A histidine stands on a loop beside the largely hydrophobic helical surface that makes up this binding site, offering a ring that can both take part in packing and form hydrogen bonds. It belongs to the target, a bacterial anti-sigma factor antagonist, and the binder is a helical miniprotein of 79 residues. All structures and outcomes described here are computed, and none has been measured in an experiment.

Target sequence: MANLKLSFAVEGQRLIVRPEGLINVLVRDDFYDQVIQQISTSGINNLVIDLSKVSGLDSSALGAIFSLYKHLLQDEGSLCLLQPSASVADLIRITHLEKVIPVKENLAELPELESSL

Starting binder: DEDDEDDEELKYLARFLIAVFDFYIELFGEELPEENKELVEELIKIGKKIEKAMKDDLKKLKKYIKEFIKLADKFFDSL

A model of the two together, with the target as the first chain:
Amino acid sequence: MANLKLSFAVEGQRLIVRPEGLINVLVRDDFYDQVIQQISTSGINNLVIDLSKVSGLDSSALGAIFSLYKHLLQDEGSLCLLQPSASVADLIRITHLEKVIPVKENLAELPELESSL
Amino acid sequence: DEDDEDDEELKYLARFLIAVFDFYIELFGEELPEENKELVEELIKIGKKIEKAMKDDLKKLKKYIKEFIKLADKFFDSL
């Protein structure tokens, strides 16, 4: 039985999702559906996925992230990954994913509109 | 079993690589220059070898993963 903890925050024109734990095939659909719902209800299409508390990310969970990227691209939105763990960061670097989906170490480096609260 | 743990780590890496490259093929599609299309064909061939090796020959899996990564480096250098 896999449980995924998700928290959401709105910071200006950005929706920030903070998953905690292992994102794998067991929770992938739930992760995708919850994020899509928040995009829809908030009307915000500049998404940040905070990976700082993600312990693992399998290929099925990558598929969900890629589906979110394509969804956001259709609406002229954006996706950024924030603070991946060392192991996930290594996989991102090996695959060159950061050349397609921006990866940042902190909120101040985000490529889109920065929130002002 | 220690051998099973190493094999699962290699399989995890292999699946990660293939998933990302399937995404790149879908994203970049028909807009690649001809020289990049040959690299994509090589990547597809080695991806098929990786998929087979995950099932049949885990000793070759590590070698094919290294080859895949080198081809991916060339692909992004040529963009």
């Amino acid at each position: 039985m896999a449980n995924l903890k998700l928290s959401f925050a709105v910071e200006g024109q950005r929706l920030i999702v903070r998953p905690e734990g292992l994102i794998n095939v067991l929770v992938r659909d739930d992760f995708y559906d919850q994020v899509i719902q928040q995009i829809s209800t908030s009307g915000i299409n500049n998404l940040v996925i905070d990976l700082s508390k993600v312990s693992g990310l399998d290929s099925s969970a990558l598929g969900a992230i890629f589906s979110l990227y394509k969804h956001l691209l259709q609406d002229e939105g954006s996706l950024c990954l924030l603070q991946p763990s060392a192991s996930v960061a290594d996989l991102i670097r090996i695959t060159h994913l950061e050349k397609v989906i921006p990866v940042k170490e902190n909120l101040a480096e985000l490529p889109e509109l920065e929130s002002s609260l | 079993d220690e051998d099973d743990e190493d094999d699962e780590e290699l399989k995890y890496l292999a699946r990660f690589l293939i998933a990302v490259f399937d995404f790149y093929i879908e994203l970049f599609g028909e807009e690649l220059p001809e020289e990049n299309k040959e690299l994509v064909e090589e990547l597809i061939k080695i991806g098929k070898k990786i998929e087979k090796a995950m099932k049949d020959d885990l000793k070759k899996l590590k070698k094919y993963i290294k080859e895949f990564i080198k081809l991916a480096d060339k692909f992004f250098d040529s963009l």

At the start, binder helix 1 lays Y12, F16, A19, V20, F23, Y24 and L27 across the site, while its E26 forms a salt bridge with target K70. From helix 3, I69 meets target I94, and D73 and F76 meet the histidine, target H96. Each variant is made from the best design so far, called the parent, and compared with it. Mutations always refer to the binder.

## Variant 1: F76T

F76T, in helix 3, is predicted to bind worse. The small, branched threonine keeps the contact with target H96 and adds K99, which also forms a salt bridge with binder D77. Binder F23, however, loses target L97. That loss may outweigh the gains, though the contacts give no clear explanation.

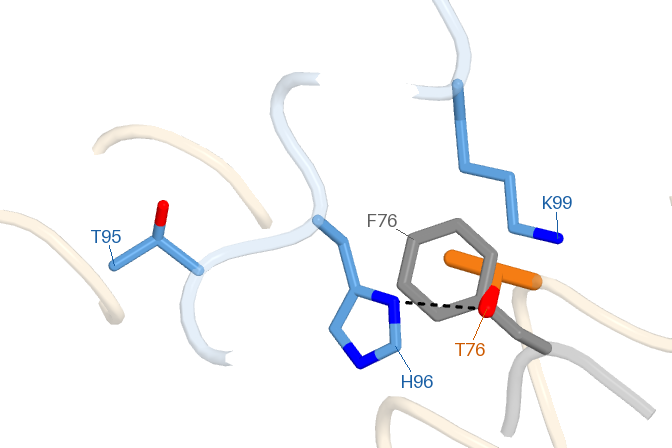
F76T, with the old side chain in gray, the new one in orange, and target T95, H96 and K99 in blue. Throughout, dashed lines are the polar contacts of just the one model drawn; a bond that most other predictions lack is treated as absent in the text.

## Variant 2: F76Y

F76Y ranks higher and becomes the parent. Tyrosine adds a hydroxyl to the ring and lies against target K99 as well as H96. The pose shifts: binder E9 now hydrogen bonds to target S59, close to the like charge of D58, while binder Y12 loses its hydrogen bond to the target L57 backbone. Threonine also reaches K99, so that contact alone cannot explain the gain.

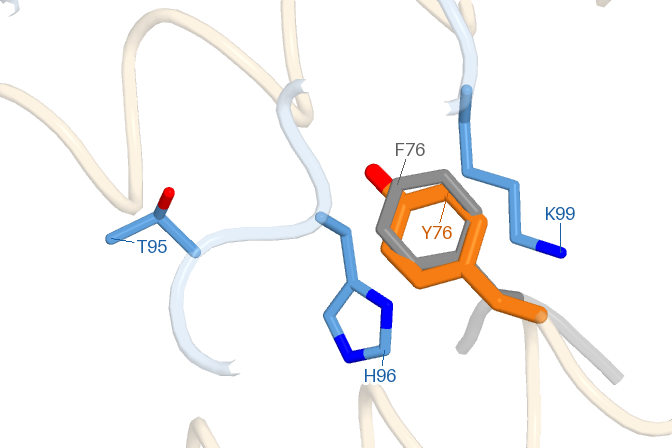
F76Y beside target T95, H96 and K99.

## Variant 3: E9Q

E9Q, in helix 1, is predicted to be harmless but no improvement, so the parent stays. The neutral amide removes the charge near target D58 but gives up the hydrogen bonds to S59. Binder Y12 leaves target V25, R28 and S59 and returns to L57 and L91. These changes plausibly cancel.

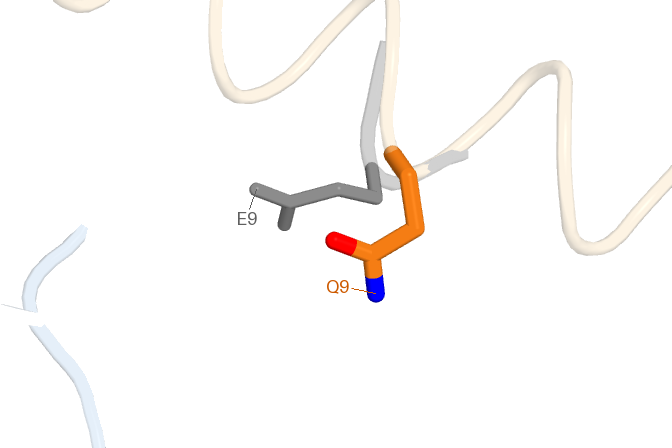
E9Q, with the old binder laid onto the new pose and no target residue near enough to draw.

## Variant 4: L13Y and D73Q

Together, L13Y and D73Q rank lower. In helix 1, the larger tyrosine rests on target L91, which leucine only grazes. In helix 3, glutamine preserves the hydrogen bond to target H96 without aspartate's charge. The binder also shifts and its E9 loses target S59, so the cost cannot be assigned to either mutation.

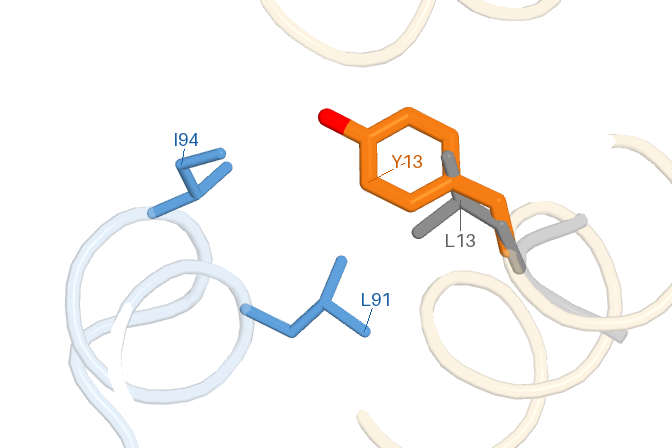
L13Y near target L91 and I94, with the old binder laid onto the new pose.

## Variant 5: Y76A

Y76A is predicted to be tolerated, ranking level with the parent, which keeps its tyrosine. Alanine still touches target H96, and in a shifted pose its backbone hydrogen bonds to K99. A ring therefore seems dispensable here, perhaps because the backbone bond makes up for the lost packing.

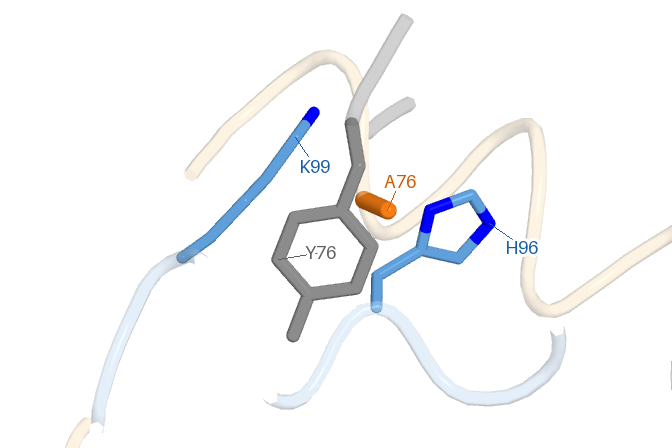
Y76A next to target H96 and K99.

## Variant 6: E9N

E9N is predicted to be harmful. Like glutamine, the shorter asparagine loses the hydrogen bonds to target S59, but this time binder Y12 gains nothing in return. An uncompensated loss may be why two similar amides fare differently.

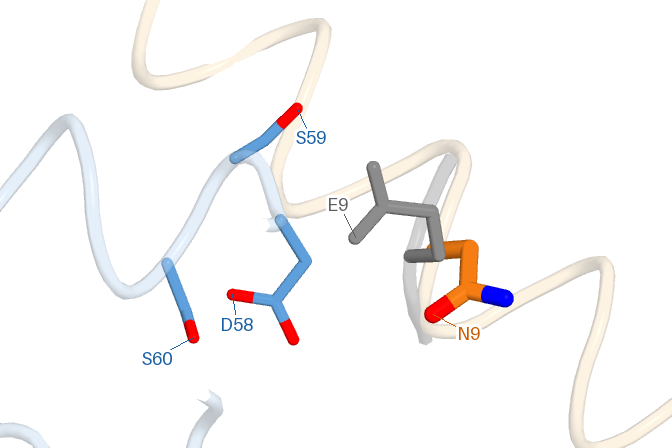
E9N with target D58, S59 and S60.

## Variant 7: L27M and Y76N

The pair L27M and Y76N is predicted to bind far worse. Methionine loses leucine's faint touch on target V100, asparagine holds neither H96 nor K99, and binder Y24 also slips off target V100. Every other residue tried at position 76 keeps contact with H96, which makes that loss a likely contributor, although it is not isolated.

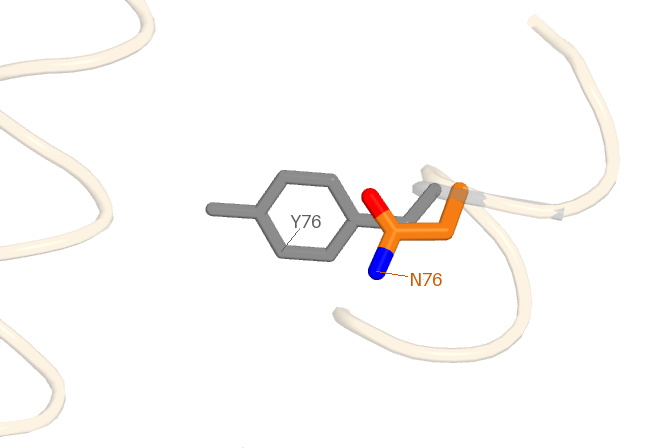
Y76N, with the old binder overlaid on the new pose and no target residue within drawing range.

## Variant 8: Y12H and D73K

With Y12H and D73K, the design ranks lower. The pose changes, and histidine sits against target D58 and L91, whereas the parent's tyrosine meets V25, R28, S59 and S60. Lysine reverses the charge at position 73 and loses the hydrogen bond to target H96. Either the smaller ring or the missing bond could be responsible.

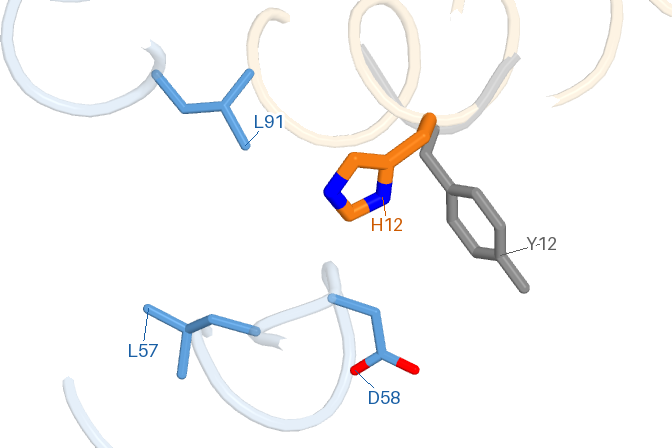
Y12H among target L57, D58 and L91, with the old binder overlaid on the new pose.

## Variant 9: A19Y and D73Q

Combining A19Y with D73Q is predicted to be severely damaging. Alanine, in the middle of helix 1, touches target F66, and tyrosine spreads onto S59 and L62 too. The binder moves, and its Q73 makes no hydrogen bond to target H96. Since glutamine keeps that bond in variant 4, the bulky ring may be pushing the binder out of place.

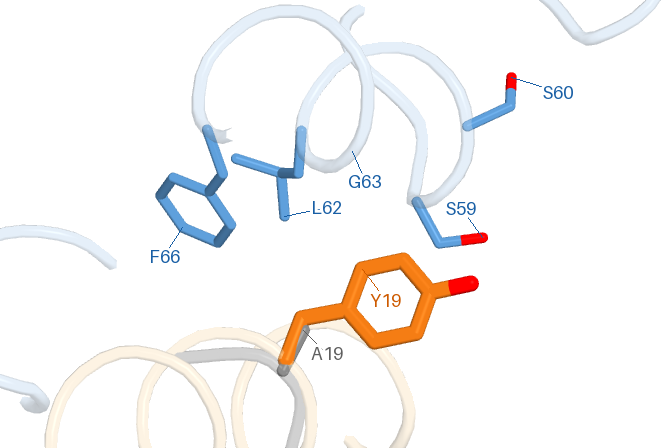
A19Y near target S59, L62, G63 and F66, with the old binder laid onto the new pose.

## Variant 10: L27Y

L27Y ranks about the same and is not carried forward. Tyrosine reaches target L73 in place of leucine's marginal contact with V100, but binder A19 and V20 lose target F66 and L97, respectively. This end of helix 1 appears to have room for a ring without rewarding it.

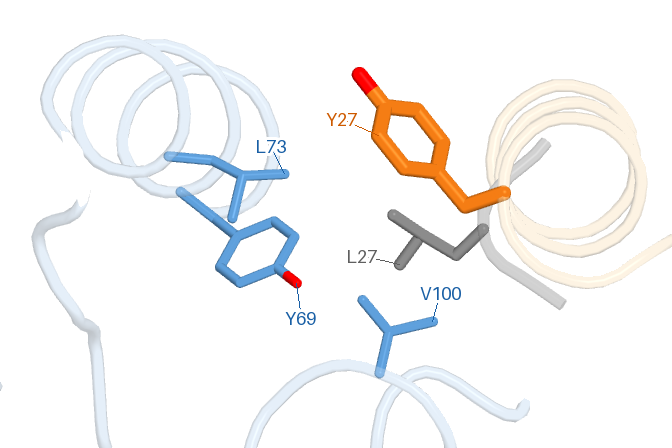
L27Y alongside target Y69, L73 and V100.

## Variant 11: V20L and E35K

V20L with E35K is predicted to be neutral, leaving the parent in place. The longer leucine keeps target L97 and adds F66, H96 and V100, while binder Y24 loses V100, so one side chain may simply be taking over from its neighbor. Position 35, in helix 2, has no lasting contact with the target in either form.

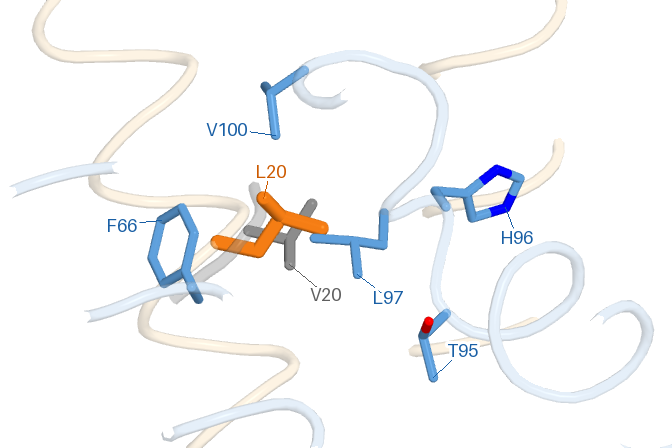
V20L amid target F66, T95, H96, L97 and V100.

## Variant 12: A19K

A19K is predicted to bind about as well as the parent and is not kept. Lysine only brushes target F66, against which alanine sits. Its flexible chain can presumably turn toward solvent, costing little and adding little.

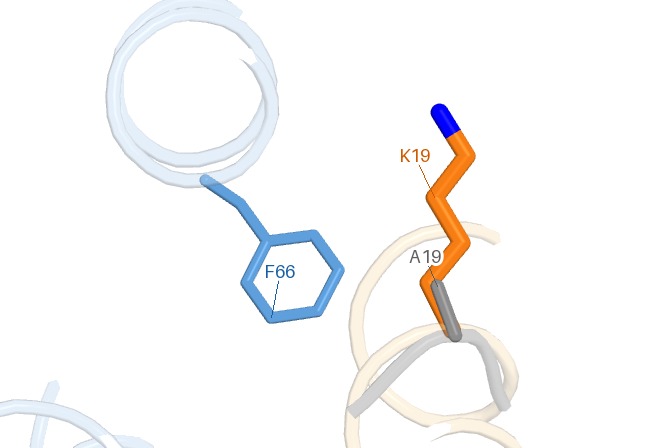
A19K beside target F66.

## Variant 13: L17S and F23Y

L17S and F23Y together are predicted to be tolerated, with no gain over the parent. The small serine nearly loses leucine's contact with target T95. Tyrosine keeps phenylalanine's place against target F66, Y69 and K70, trading L73 for V100. This partly aromatic patch seems to accept either ring, though opposing effects of the mutations could be hidden.

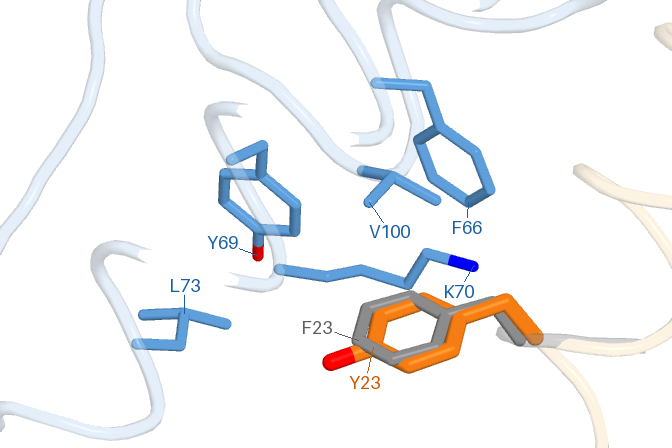
F23Y with target F66, Y69, K70, L73 and V100.

## Variant 14: Y24E

Y24E ranks far lower. The parent's tyrosine lies against target K99 and V100, whereas glutamate finds no stable partner, despite carrying the opposite charge to K99. Binder V20 also swaps target L97 for F66. This single mutation suggests that position 24 needs a broad surface to cover the valine and the hydrocarbon stem of the lysine.

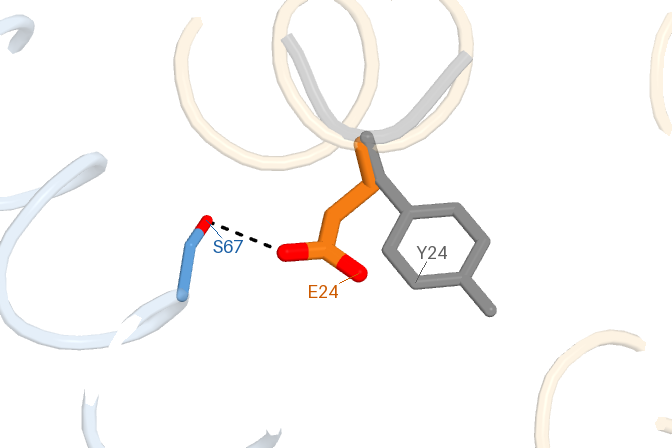
Y24E and target S67, with the old binder superimposed on the new pose.

## Variant 15: E9K and A19D

E9K with A19D is predicted to be advantageous, and both enter the parent. Lysine drops the hydrogen bonds to target S59 and ends the like-charge pairing with D58. Aspartate leaves alanine's partner, target F66, and lightly touches S59 and L62. As the pose shifts, binder Y12 regains target L91 and its hydrogen bond to the L57 backbone, and binder F16 reaches L57. A similar rearrangement brings no gain with E9Q, so it is probably only part of the reason.

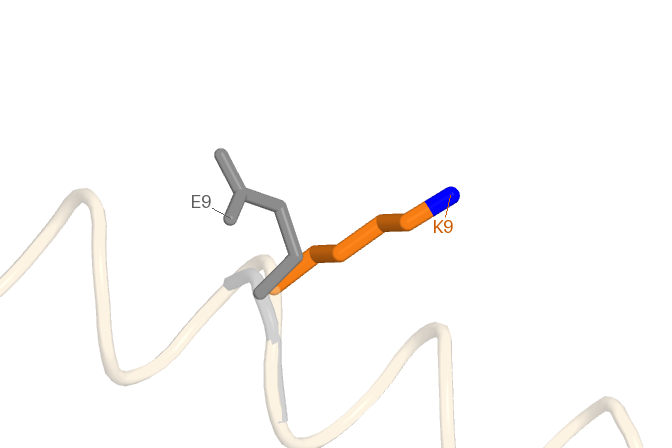
E9K, with the old binder superimposed on the new pose and no target residue close enough to show.

## Variant 16: Y12N and V20L

Y12N plus V20L is predicted to bind much worse. Asparagine loses tyrosine's hydrogen bond to target L57 and its packing against D58 and L91. Leucine keeps target L97 and exchanges T95 for F66 and V100, while binder F16 also slides toward F66. Because V20L is tolerated in variant 11, losing the tyrosine is the likelier cause, though that variant has a different parent.

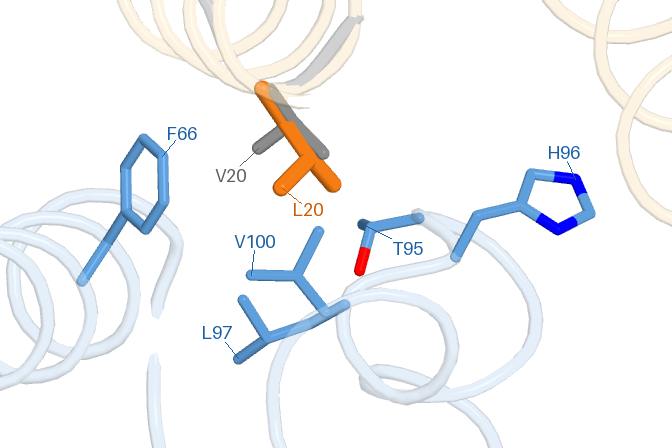
V20L near target F66, T95, L97 and V100, with the old binder laid onto the new pose.

## Variant 17: K9E and F16L

K9E and F16L are jointly predicted to be helpful, giving a new parent. Position 9 returns to glutamate and stays clear of the target. Leucine retains phenylalanine's contacts with target D58, L62 and L91 but gives up L57 and T95. The smaller aliphatic group may fit more comfortably, but the contacts do not show why, and the mutations are not separated.

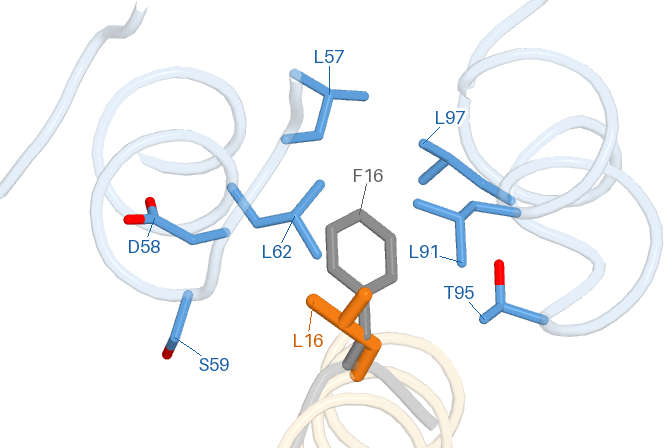
F16L surrounded by target L57, D58, L62, L91 and T95.

## Variant 18: L17N and L27I

L17N with L27I ranks lower, and neither is kept. Asparagine still meets target T95, but with a polar amide in place of a hydrophobic group. Isoleucine, branched closer to the backbone than leucine, hardly reaches target Y69, and binder Y12 loses its packing against target L57. Looser hydrophobic contact along helix 1 is a plausible cause.

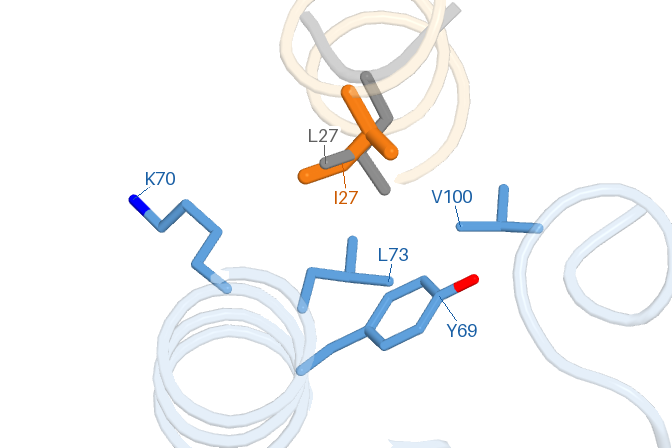
L27I with target Y69, K70, L73 and V100.

## What this target wants from a binder

The best design is variant 17, which carries F16L, A19D and F76Y, with position 9 back at its original glutamate. It ranks far higher than the start, and its interface is predicted with confidence.

Final binder: DEDDEDDEELKYLARLLIDVFDFYIELFGEELPEENKELVEELIKIGKKIEKAMKDDLKKLKKYIKEFIKLADKFYDSL

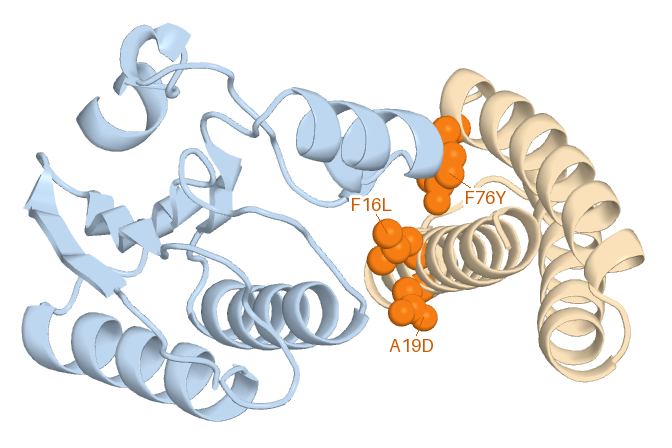
The final complex, with the target in pale blue, the binder in pale orange and the side chains that differ from the start as orange spheres.

The predictions favor a hydrophobic stripe on helix 1 with a tyrosine toward each end. Binder Y12 hydrogen bonds to the target L57 backbone and covers L91, while binder Y24 covers target K99 and V100. Between them, aliphatic side chains at 13, 16, 17 and 20 meet target L62, L91, I94, T95 and L97, and a ring at 23 meets L62 and F66. Leucine at 27 reaches target Y69, and tyrosine is tolerated in its place.

Polar contacts border this stripe: binder D19 hydrogen bonds to target S59, and binder E26 pairs with target K70. On helix 3, the favored arrangement has I69 against target I94, an aspartate at 73 bonded to target H96, and a residue at 76 that stays against that histidine, with tyrosine and alanine ranking alike.

The predictions disfavor glutamate at 24 most clearly, and also threonine at 76 and asparagine at 9. Replacing Y12 or D73, or placing tyrosine at 19 or asparagine at 76, also looks unfavorable, though that evidence comes only from paired mutations.